# Shaping a helical minibinder for a cyclic nucleotide-binding domain

Our target is a cyclic nucleotide-binding domain-containing protein from Spirochaetota. The site is a largely helical surface, flanked by strands and loops, with hydrophobic side chains interspersed among charged ones.

Here is the target: MNFQVENLFKDGKEVFYERGSFIYRKGDKISDEAIFYIKDGLVTLRINKKNGDKIKVYRQKGEIFGIDESLILNERIIDSIAEENTIVYIWNKTDFFLNTSINWELSLYSIKSLSSFLRILNSEFLDQKSFSF

Here is our starting binder, 87 residues long: MDDEDDEEKDLDEEDILEKFKELAETLDGLKGKLMELGKEFQEAMRKNGGPTPTEETLKKADEIKDLLEDAKEIQADVIRAIKEFTE

Predicted starting complex, target first:
Amino acid sequence: MNFQVENLFKDGKEVFYERGSFIYRKGDKISDEAIFYIKDGLVTLRINKKNGDKIKVYRQKGEIFGIDESLILNERIIDSIAEENTIVYIWNKTDFFLNTSINWELSLYSIKSLSSFLRILNSEFLDQKSFSF
Amino acid sequence: MDDEDDEEKDLDEEDILEKFKELAETLDGLKGKLMELGKEFQEAMRKNGGPTPTEETLKKADEIKDLLEDAKEIQADVIRAIKEFTE
């Protein structure tokens, strides 16, 4: 039983981002092409705190991002930045959420991704409390 | 009932951290339930031997759907929590 999420995303749009470029920025409208799978490279998800500090959560090859904002928002609240030269597959959010309704393995993968995100976010928040490095 | 005395004006980092921990624990519970139900669903489909779902299989699919709605609620709660401390 080898569920491979990449096989679902291969039908999506393949896009290259140079190191340092934004994949999306806070304030960008969330289009229908809103769910990202990292084929290769490294992405920083960056949250700008009200106090000026930044929280960074890295996503690497084989991981997905952009899901949670796409569920309830019309605009991004998180920056996503290509930390390295990065290739993504971009998937339509309606199709993604439809597939999570009928593919429990994709749903499980999405829940694992969110759980990982929350734990890293919590850890980074704690590190800033102690010292900002 | 709102008398303005309980407004959360300041970022309370301990409250945010506790909320994130609670959300992560809830997600871990959903993850376990979904993995178990997903495997039971696959087994029910296998035992059926055909394309027509049984009542047992349809019930498990409904239970999985309910867990997915719970997960969506948690996703929304994560985003709302992030909005409370972001610019």
């Amino acid at each position: 039983m080898n569920f491979q999420v990449e096989n679902l995303f291969k039908d999506g749009k393949e896009v290259f981002y140079e190191r340092g470029s934004f994949i999306y920025r806070k304030g960008d409208k969330i289009s229908d092409e809103a769910i990202f799978y990292i084929k290769d490279g490294l992405v920083t998800l960056r949250i700008n705190k009200k106090n000026g500090d930044k929280i960074k959560v890295y996503r690497q090859k084989g991981e997905i991002f952009g899901i949670d904002e796409s569920l309830i928002l019309n605009e991004r609240i998180i920056d996503s930045i290509a930390e390295e030269n990065t290739i993504v597959y971009i998937w339509n959010k309606t199709d993604f959420f439809l597939n999570t309704s009928i593919n429990w393995e994709l749903s499980l993968y999405s829940i694992k991704s969110l759980s990982s995100f929350l734990r890293i976010l919590n850890s980074e928040f704690l590190d800033q409390k102690s010292f900002s490095f | 009932m709102d008398d303005e005395d309980d407004e959360e004006k300041d970022l309370d980092e301990e409250d945010i951290l506790e909320k994130f921990k609670e959300l992560a624990e809830t997600l871990d519970g959903l993850k376990g339930k979904l993995m178990e139900l997903g495997k039971e669903f696959q087994e029910a489909m296998r035992k059926n031997g055909g394309p027509t779902p049984t009542e047992e299989t349809l019930k498990k699919a409904d239970e999985i759907k309910d867990l997915l709605e719970d997960a969506k609620e948690i996703q929304a709660d994560v985003i709302r929590a992030i909005k409370e401390f972001t610019e």

Every structure and outcome is a prediction, with no measured affinity behind it. The binder lays two helices across the site, and we compare each design with the incumbent, the best so far.

## Ile16Leu + Leu17Phe + Leu27Gln + Leu34Phe

On the first helix, Ile16 and Leu17 touch target Phe125, Leu27 meets target Ile111 and Leu114, and Leu34 meets target Leu108. With these substitutions, affinity will probably drop sharply.

Phe34 reaches more of the target, including Trp104, but Gln27 loses target Ile111. A polar amide may suit that greasy patch poorly.

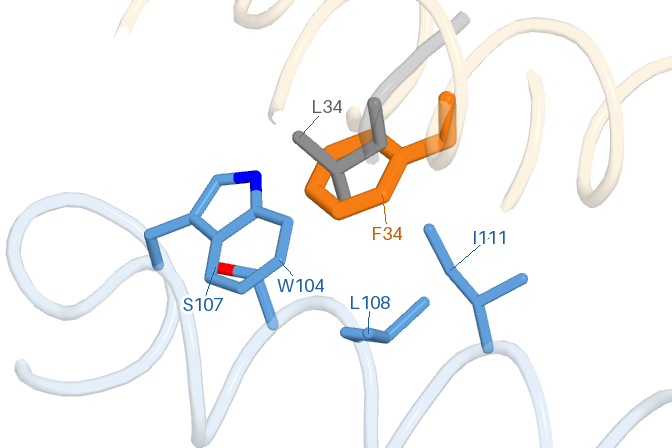
Leu34Phe beside target Trp104, Ser107, Leu108 and Ile111, with the old side chain gray, the new orange and the target blue. Here and below, any dashes link polar atoms that lie close in one sampled model; the text follows the consensus of the predictions, so the two can differ.

## Phe20Trp + Ala24Met + Leu27Val + Ile79Ala

Phe20 rests on target Leu121, Ala24 on target Leu118, and Ile79 on target Asp68, Glu69, Ile72 and Leu73; Leu27 also changes. With these introduced, predicted affinity falls steeply.

Trp20 loses target Leu121, Val27 keeps only target Ser115, and Ala79 leaves the two acids. Thinner hydrophobic packing on the first helix could be responsible.

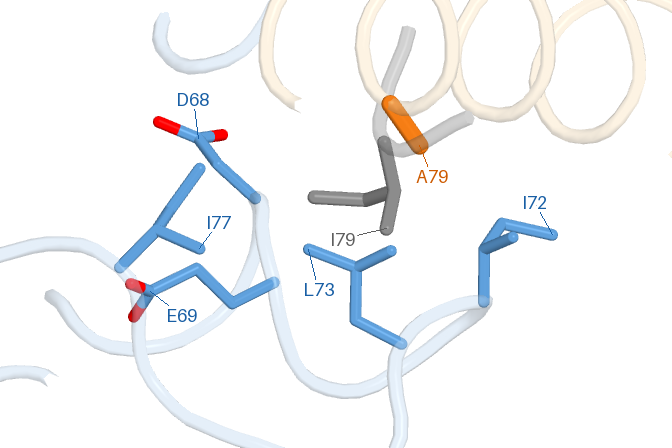
Ile79Ala near target Asp68, Glu69, Ile72 and Leu73.

## Phe20Trp + Gln42Val + Ile64Val + Ile79Lys

Alongside Phe20 and Ile79, we change Gln42, which lies against target Trp104, and Ile64, which grazes it. This binder is predicted to underperform the incumbent badly.

No reliable bound arrangement emerges, so we can only speculate: tryptophan may be too bulky, or lysine unwelcome beside target Ile72 and Leu73.

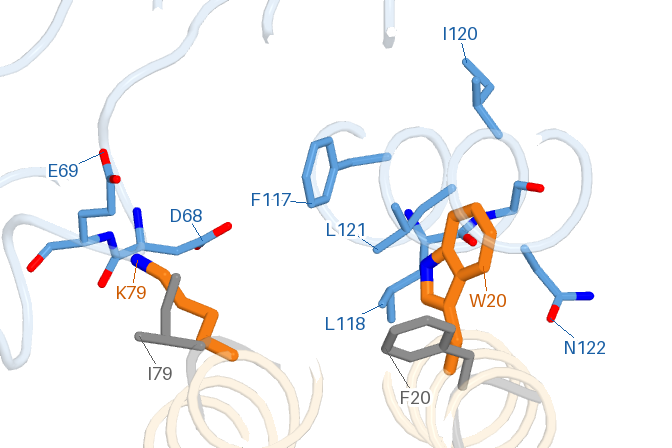
Ile79Lys and Phe20Trp, overlaid on the incumbent's pose, near target Asp68, Glu69, Leu121 and Asn122.

## Ile64Trp + Ala71Met

Ile64 skims target Trp104, while Ala71 sits against target Ile111. With both enlarged, affinity will probably stay put.

Trp64 spreads over target Ser101 through Trp104 and hydrogen-bonds to target Ser107, while Met71 adds target Ser110. However, binder Gln75 and Val78 lose target Leu114, perhaps cancelling the gain. We keep the starting design.

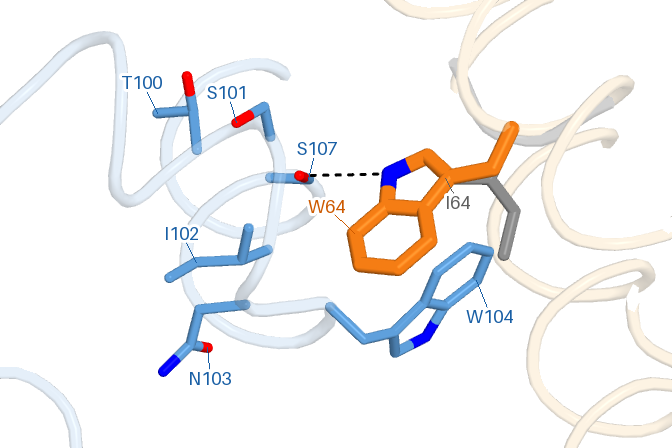
Ile64Trp beside target Ser101, Trp104 and Ser107.

## Glu14Lys + Ile74Tyr

Glu14 forms a salt bridge with target Lys129, and Ile74 brushes target Leu114. With the pair introduced, predicted affinity falls.

The bridge disappears and Tyr74 finds no lasting partner. Swapping opposite charges for like charges is a plausible cost.

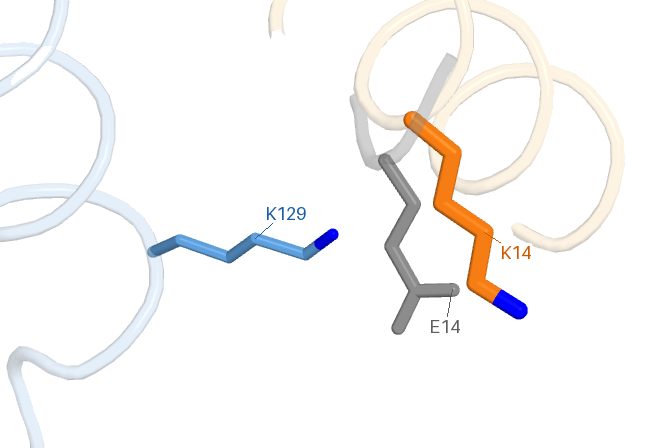
Glu14Lys near target Lys129.

## Leu23Phe + Ala76Val + Val78Leu + Glu87Gln

Leu23 grazes target Leu118, Ala76 touches target Ile72, and Val78 meets target Leu114 and Leu118. Glu87 makes backbone hydrogen bonds with target Lys26 and Asn48. This binder is predicted to match the incumbent.

Phe23 settles against target Leu118, Leu78 trades target Leu114 for Phe117, and Gln87 loses those bonds. Gains and losses may balance.

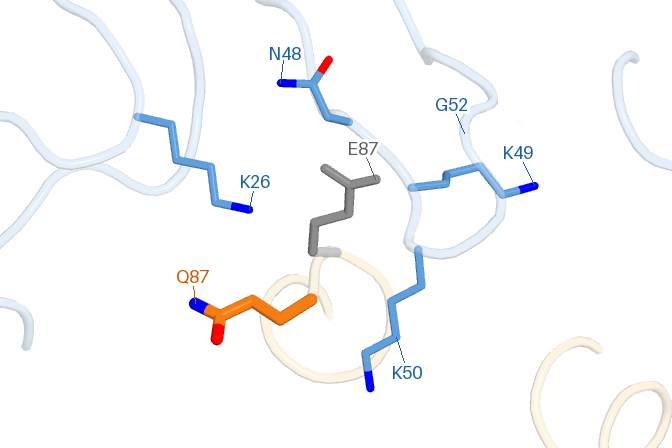
Glu87Gln near target Lys26, Asn48 and Lys50.

## Leu23Arg + Ala76Met + Ile79Met + Glu84Lys

We revisit Leu23, near target Leu118, and Ala76 and Ile79, both on target Ile72. Glu84 makes a backbone hydrogen bond with target Lys50. After these substitutions, affinity will probably decrease.

Met79 exchanges target Ile72 and Leu73 for Ile77. Lys84 loses contact, possibly repelled by target Lys50.

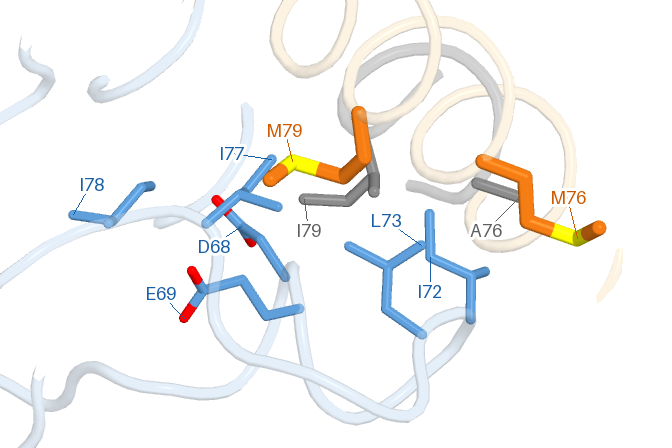
Ile79Met and Ala76Met near target Ile72, Leu73 and Ile77.

## Phe20Leu + Gln42Asp

Phe20 lies on target Leu121 and Asn122, and Gln42 on target Trp104. With these two introduced, predicted affinity rises, and we have a new incumbent.

Leu20 touches the target only lightly. Asp42 gains a hydrogen bond to target Trp104, whose ring NH suits a carboxylate, although target Glu105 is close and binder Asp28 loses its bridge to target Arg119. The new bond or the smaller side chain at 20 could explain the gain.

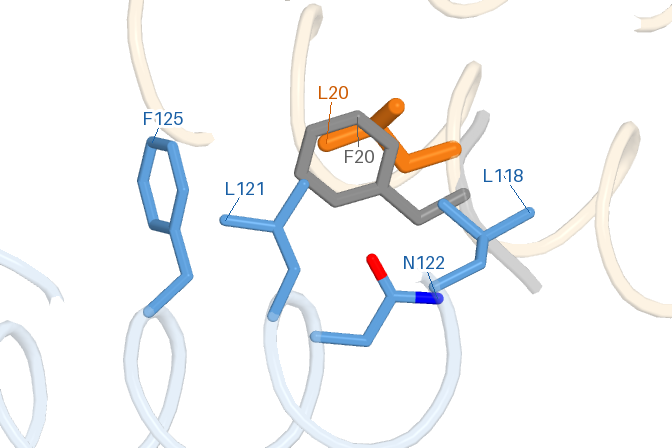
Phe20Leu near target Leu118, Leu121, Asn122 and Phe125.

## Glu13Arg + Ile16Val + Gly38Gln + Phe85Trp

Glu13 pairs with target Lys49, Ile16 touches target Phe125, and Gly38 skims target Trp104. Phe85 nestles among target Ile47, Lys49, Ile55 and Phe125. This binder is predicted to fall far short of the incumbent.

Its position on the target becomes uncertain. Charge reversal and crowding around position 85 are both candidates.

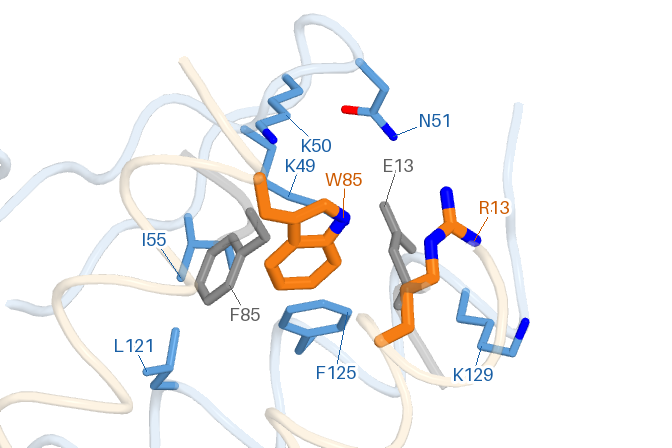
Phe85Trp and Glu13Arg, overlaid on the incumbent's pose, near target Lys49, Ile55 and Phe125.

## Glu13Asp + Leu23Met + Phe85Arg + Glu87Tyr

Glu13 and Phe85 share target Lys49, Leu23 brushes target Leu118, and Glu87 bonds to target Lys26 and Asn48. With all four replaced, affinity will probably plunge.

We get no dependable complex. Arginine at 85 would bring positive charge into a mostly hydrophobic hollow beside a lysine, a likely mismatch.

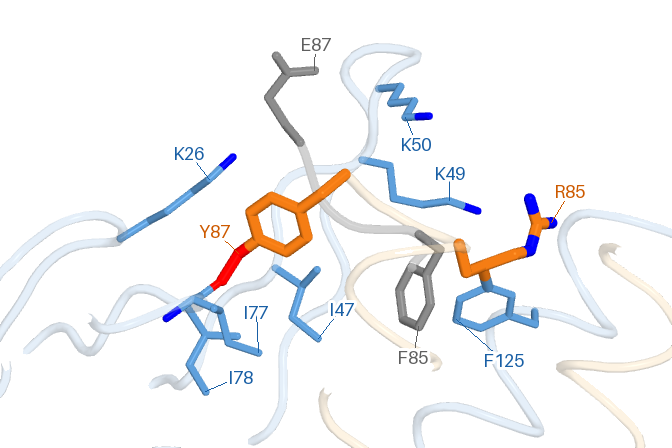
Phe85Arg and Glu87Tyr near target Lys26, Ile47, Lys49 and Phe125.

## Ile16Tyr + Phe41Tyr + Glu84Asp + Thr86Tyr

Ile16 touches target Phe125, Glu84 bonds to target Lys50, and Thr86 meets target Ile47; Phe41 has no regular target partner. With these introduced, predicted affinity falls.

Tyr16 loses target Phe125 and Asp84 loses its bond. Tyr86 covers target Ile47, Lys49 and Ile55, while binder Phe85 loses the first two, suggesting that the rings compete.

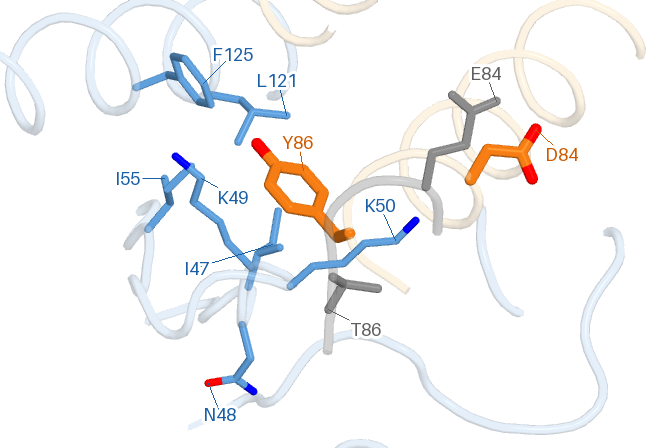
Thr86Tyr and Glu84Asp near target Ile47, Lys49, Lys50 and Ile55.

## Leu17Met + Lys21Leu + Glu25Asp + Met35His

Leu17 meets target Asn122, Phe125 and Leu126, Lys21 grazes target Asn122, and Met35 touches target Leu108. Glu25 makes no lasting contact. This binder is predicted to outbind the incumbent, and replaces it.

Met17 trades target Leu126 for Leu121, Leu21 settles on target Asn122, and His35 adds target Trp104. Target Arg119 now forms salt bridges with binder Asp25 and Asp28, and a backbone hydrogen bond with binder Ala24. That network plausibly helps, though no substitution is tested alone.

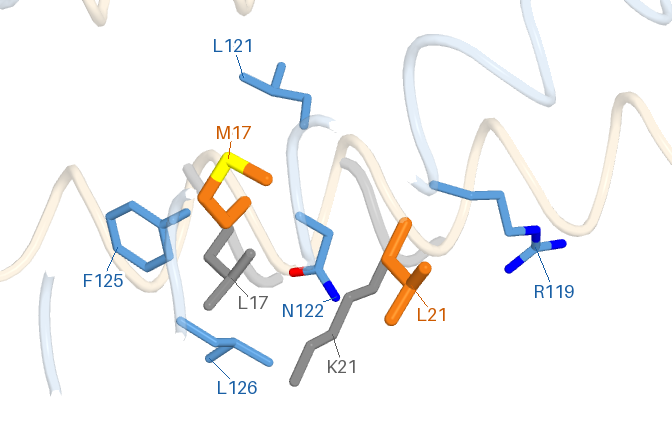
Leu17Met and Lys21Leu near target Leu121, Asn122 and Phe125.

## Ala71Met + Val78Ile

Ala71 touches target Ile111, and Val78 touches target Leu114 and Leu118. With both substituted, affinity will probably stay about level.

Each keeps the same partners, so extra bulk seems to buy little. The incumbent stands.

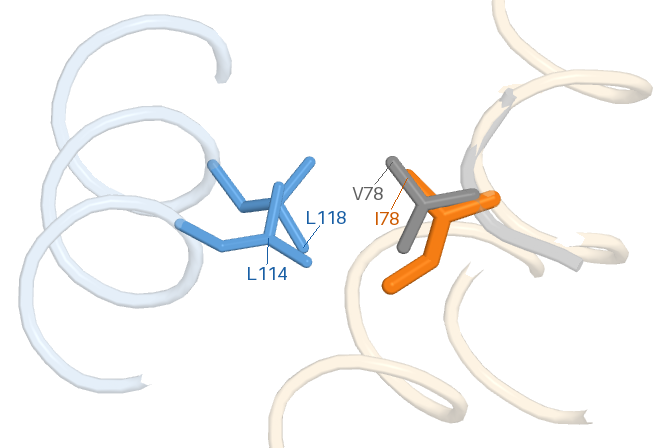
Val78Ile beside target Leu114 and Leu118.

## Lys60Val + Gln75Ala + Ile79Ala + Glu84Ala

Lys60 has no regular target partner. Gln75 hydrogen-bonds to target Asp68, Ile79 spans target Asp68, Glu69, Ile72 and Leu73, and Glu84 bonds to target Lys50. With these introduced, predicted affinity rises, and we carry all four forward.

Both bonds go, yet binder Lys72, Val78 and Arg80 gain target Phe97, Asp68 and Ile72, respectively. Smaller side chains may let the second helix settle closer. Ile79Ala also appeared in a much poorer design, so its companions evidently matter.

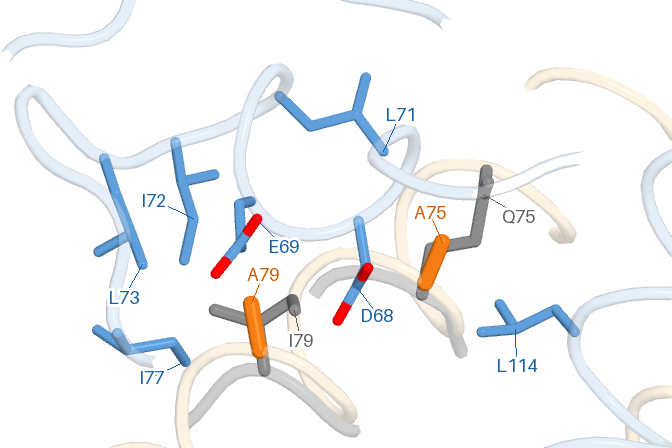
Ile79Ala and Gln75Ala near target Asp68, Leu71 and Ile72.

## Leu27Tyr + Asp28Asn + Leu34Asp + Lys39Glu

Leu27 and Leu34 cover target Leu114 and Leu108, respectively. Asp28 pairs with target Arg119, and Lys39 skims target Trp104. This binder is predicted to trail the incumbent by a wide margin.

It cannot be placed with confidence. Burying an acid at 34, enlarging 27 and neutralizing 28 could each contribute.

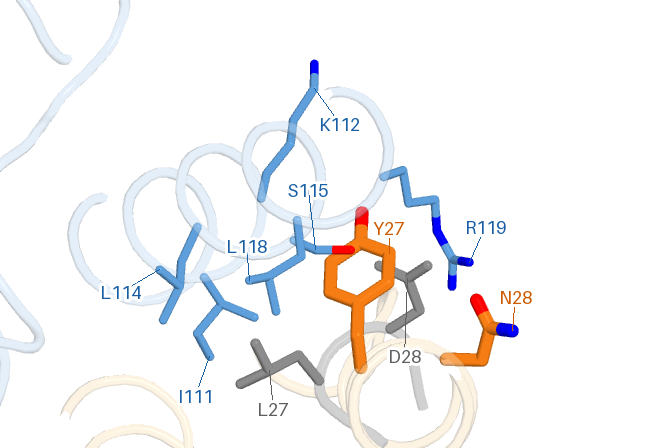
Leu27Tyr and Asp28Asn, overlaid on the incumbent's pose, near target Ile111, Leu114, Ser115 and Arg119.

## Glu14Gln + Leu34Asp + Lys83Met + Phe85Trp

Glu14 pairs with target Lys129, Leu34 touches target Leu108, Lys83 touches target Ile77, and Phe85 sits against target Ile47 and Ile55. After these substitutions, affinity will probably drop sharply.

The binding geometry is unresolved. Leu34Asp and Phe85Trp have each accompanied such a result before, making both suspects.

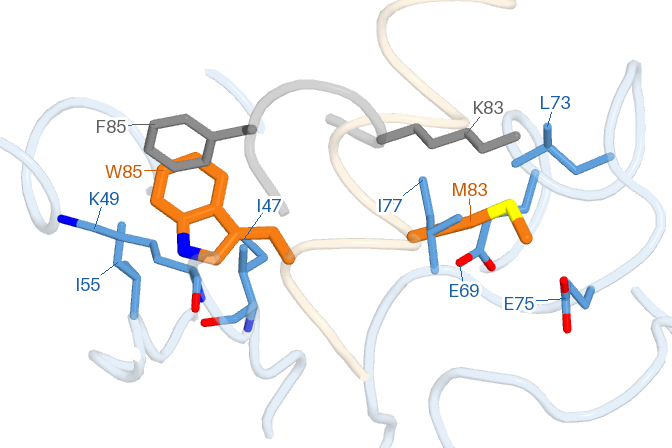
Phe85Trp and Lys83Met, overlaid on the incumbent's pose, near target Ile47, Ile55 and Ile77.

## Lys65Asp + Ile82Met

Lys65 makes no lasting target contact, while Ile82 meets target Ile77 and Phe117. With the pair introduced, predicted affinity holds steady.

Asp65 just reaches target Ser101, and Met82 exchanges target Ile77 for Ile47 and Leu121. This spot appears to accept either hydrophobic shape; we keep the incumbent.

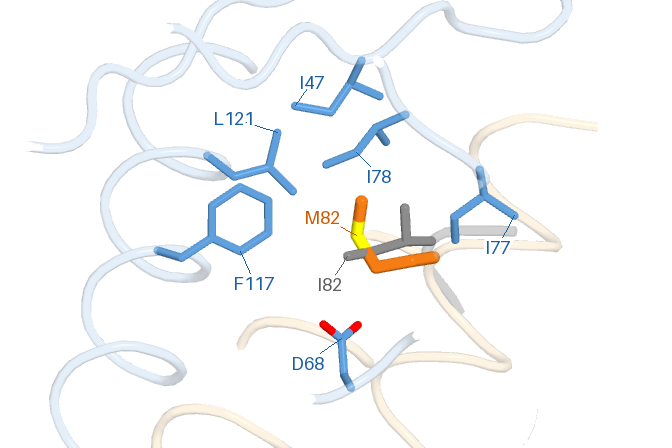
Ile82Met near target Ile47, Ile77, Phe117 and Leu121.

## Leu21Gln + Ala76Arg + Ala79Arg + Arg80Lys

Leu21 lies on target Asn122, while Ala76, Ala79 and Arg80 all touch target Ile72. This binder is predicted to underperform the incumbent severely.

Gln21 gains a hydrogen bond to target Asn122, but binder Met17 loses that residue. Arg79 and Lys80 leave target Ile72, and Arg79 forms no bridge with the nearby acids. Long, charged side chains probably fit poorly here.

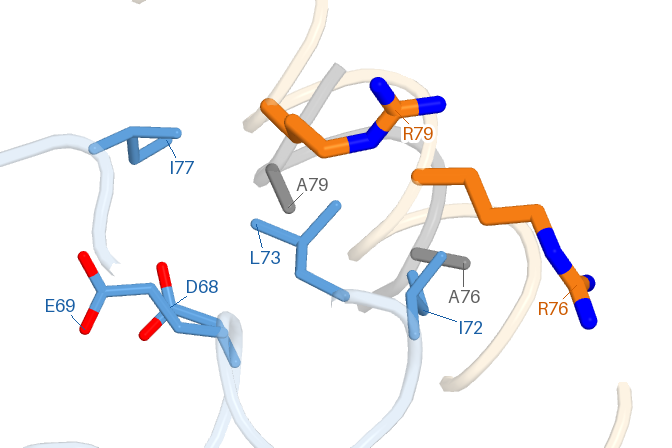
Ala79Arg and Ala76Arg near target Asp68, Glu69, Ile72 and Leu73.

## What this target wants

Our best design combines Phe20Leu + Gln42Asp, Leu17Met + Lys21Leu + Glu25Asp + Met35His, and Lys60Val + Gln75Ala + Ile79Ala + Glu84Ala. It is predicted to bind far better than the start, through a confidently modelled interface.

Here is its sequence: MDDEDDEEKDLDEEDIMEKLLELADTLDGLKGKLHELGKEFDEAMRKNGGPTPTEETLKVADEIKDLLEDAKEIAADVARAIKAFTE

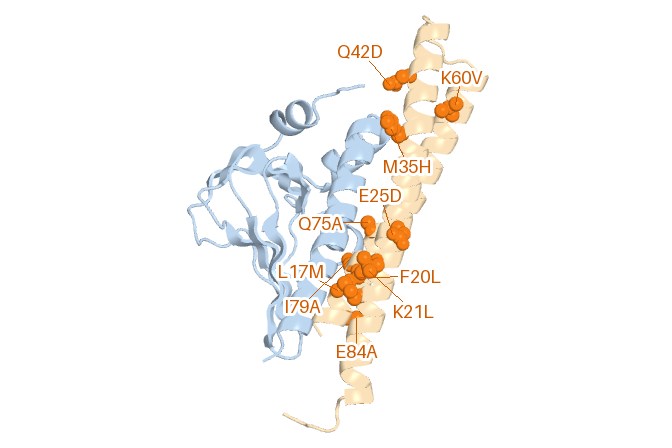
The final complex, with the target pale blue, the binder pale orange and the substituted side chains as orange spheres.

Because substitutions came in groups, our lessons are inferences. The predictions favor binder leucines at 27 and 34, against target Ile111, Leu114 and Leu108, and phenylalanine at 85, among target Ile47, Ile55 and Phe125. Every design replacing one of these fares far worse. Medium-sized hydrophobic side chains suit binder positions 17, 20, 21, 78 and 82.

Around that core, they favor binder acids facing target bases: Glu13 with Lys49, Glu14 with Lys129, and Asp25 and Asp28 with Arg119. Binder His35 and Asp42 flank target Trp104, and alanines at binder positions 75, 76 and 79 suit the surface around target Asp68 and Ile72.

They argue against reversing those charges, putting charged residues at binder positions 34, 79 or 85, or placing tryptophan at 20 or 85. Above all, they favor side chains that fit their surroundings, since added bulk and extra contacts often bring no predicted gain.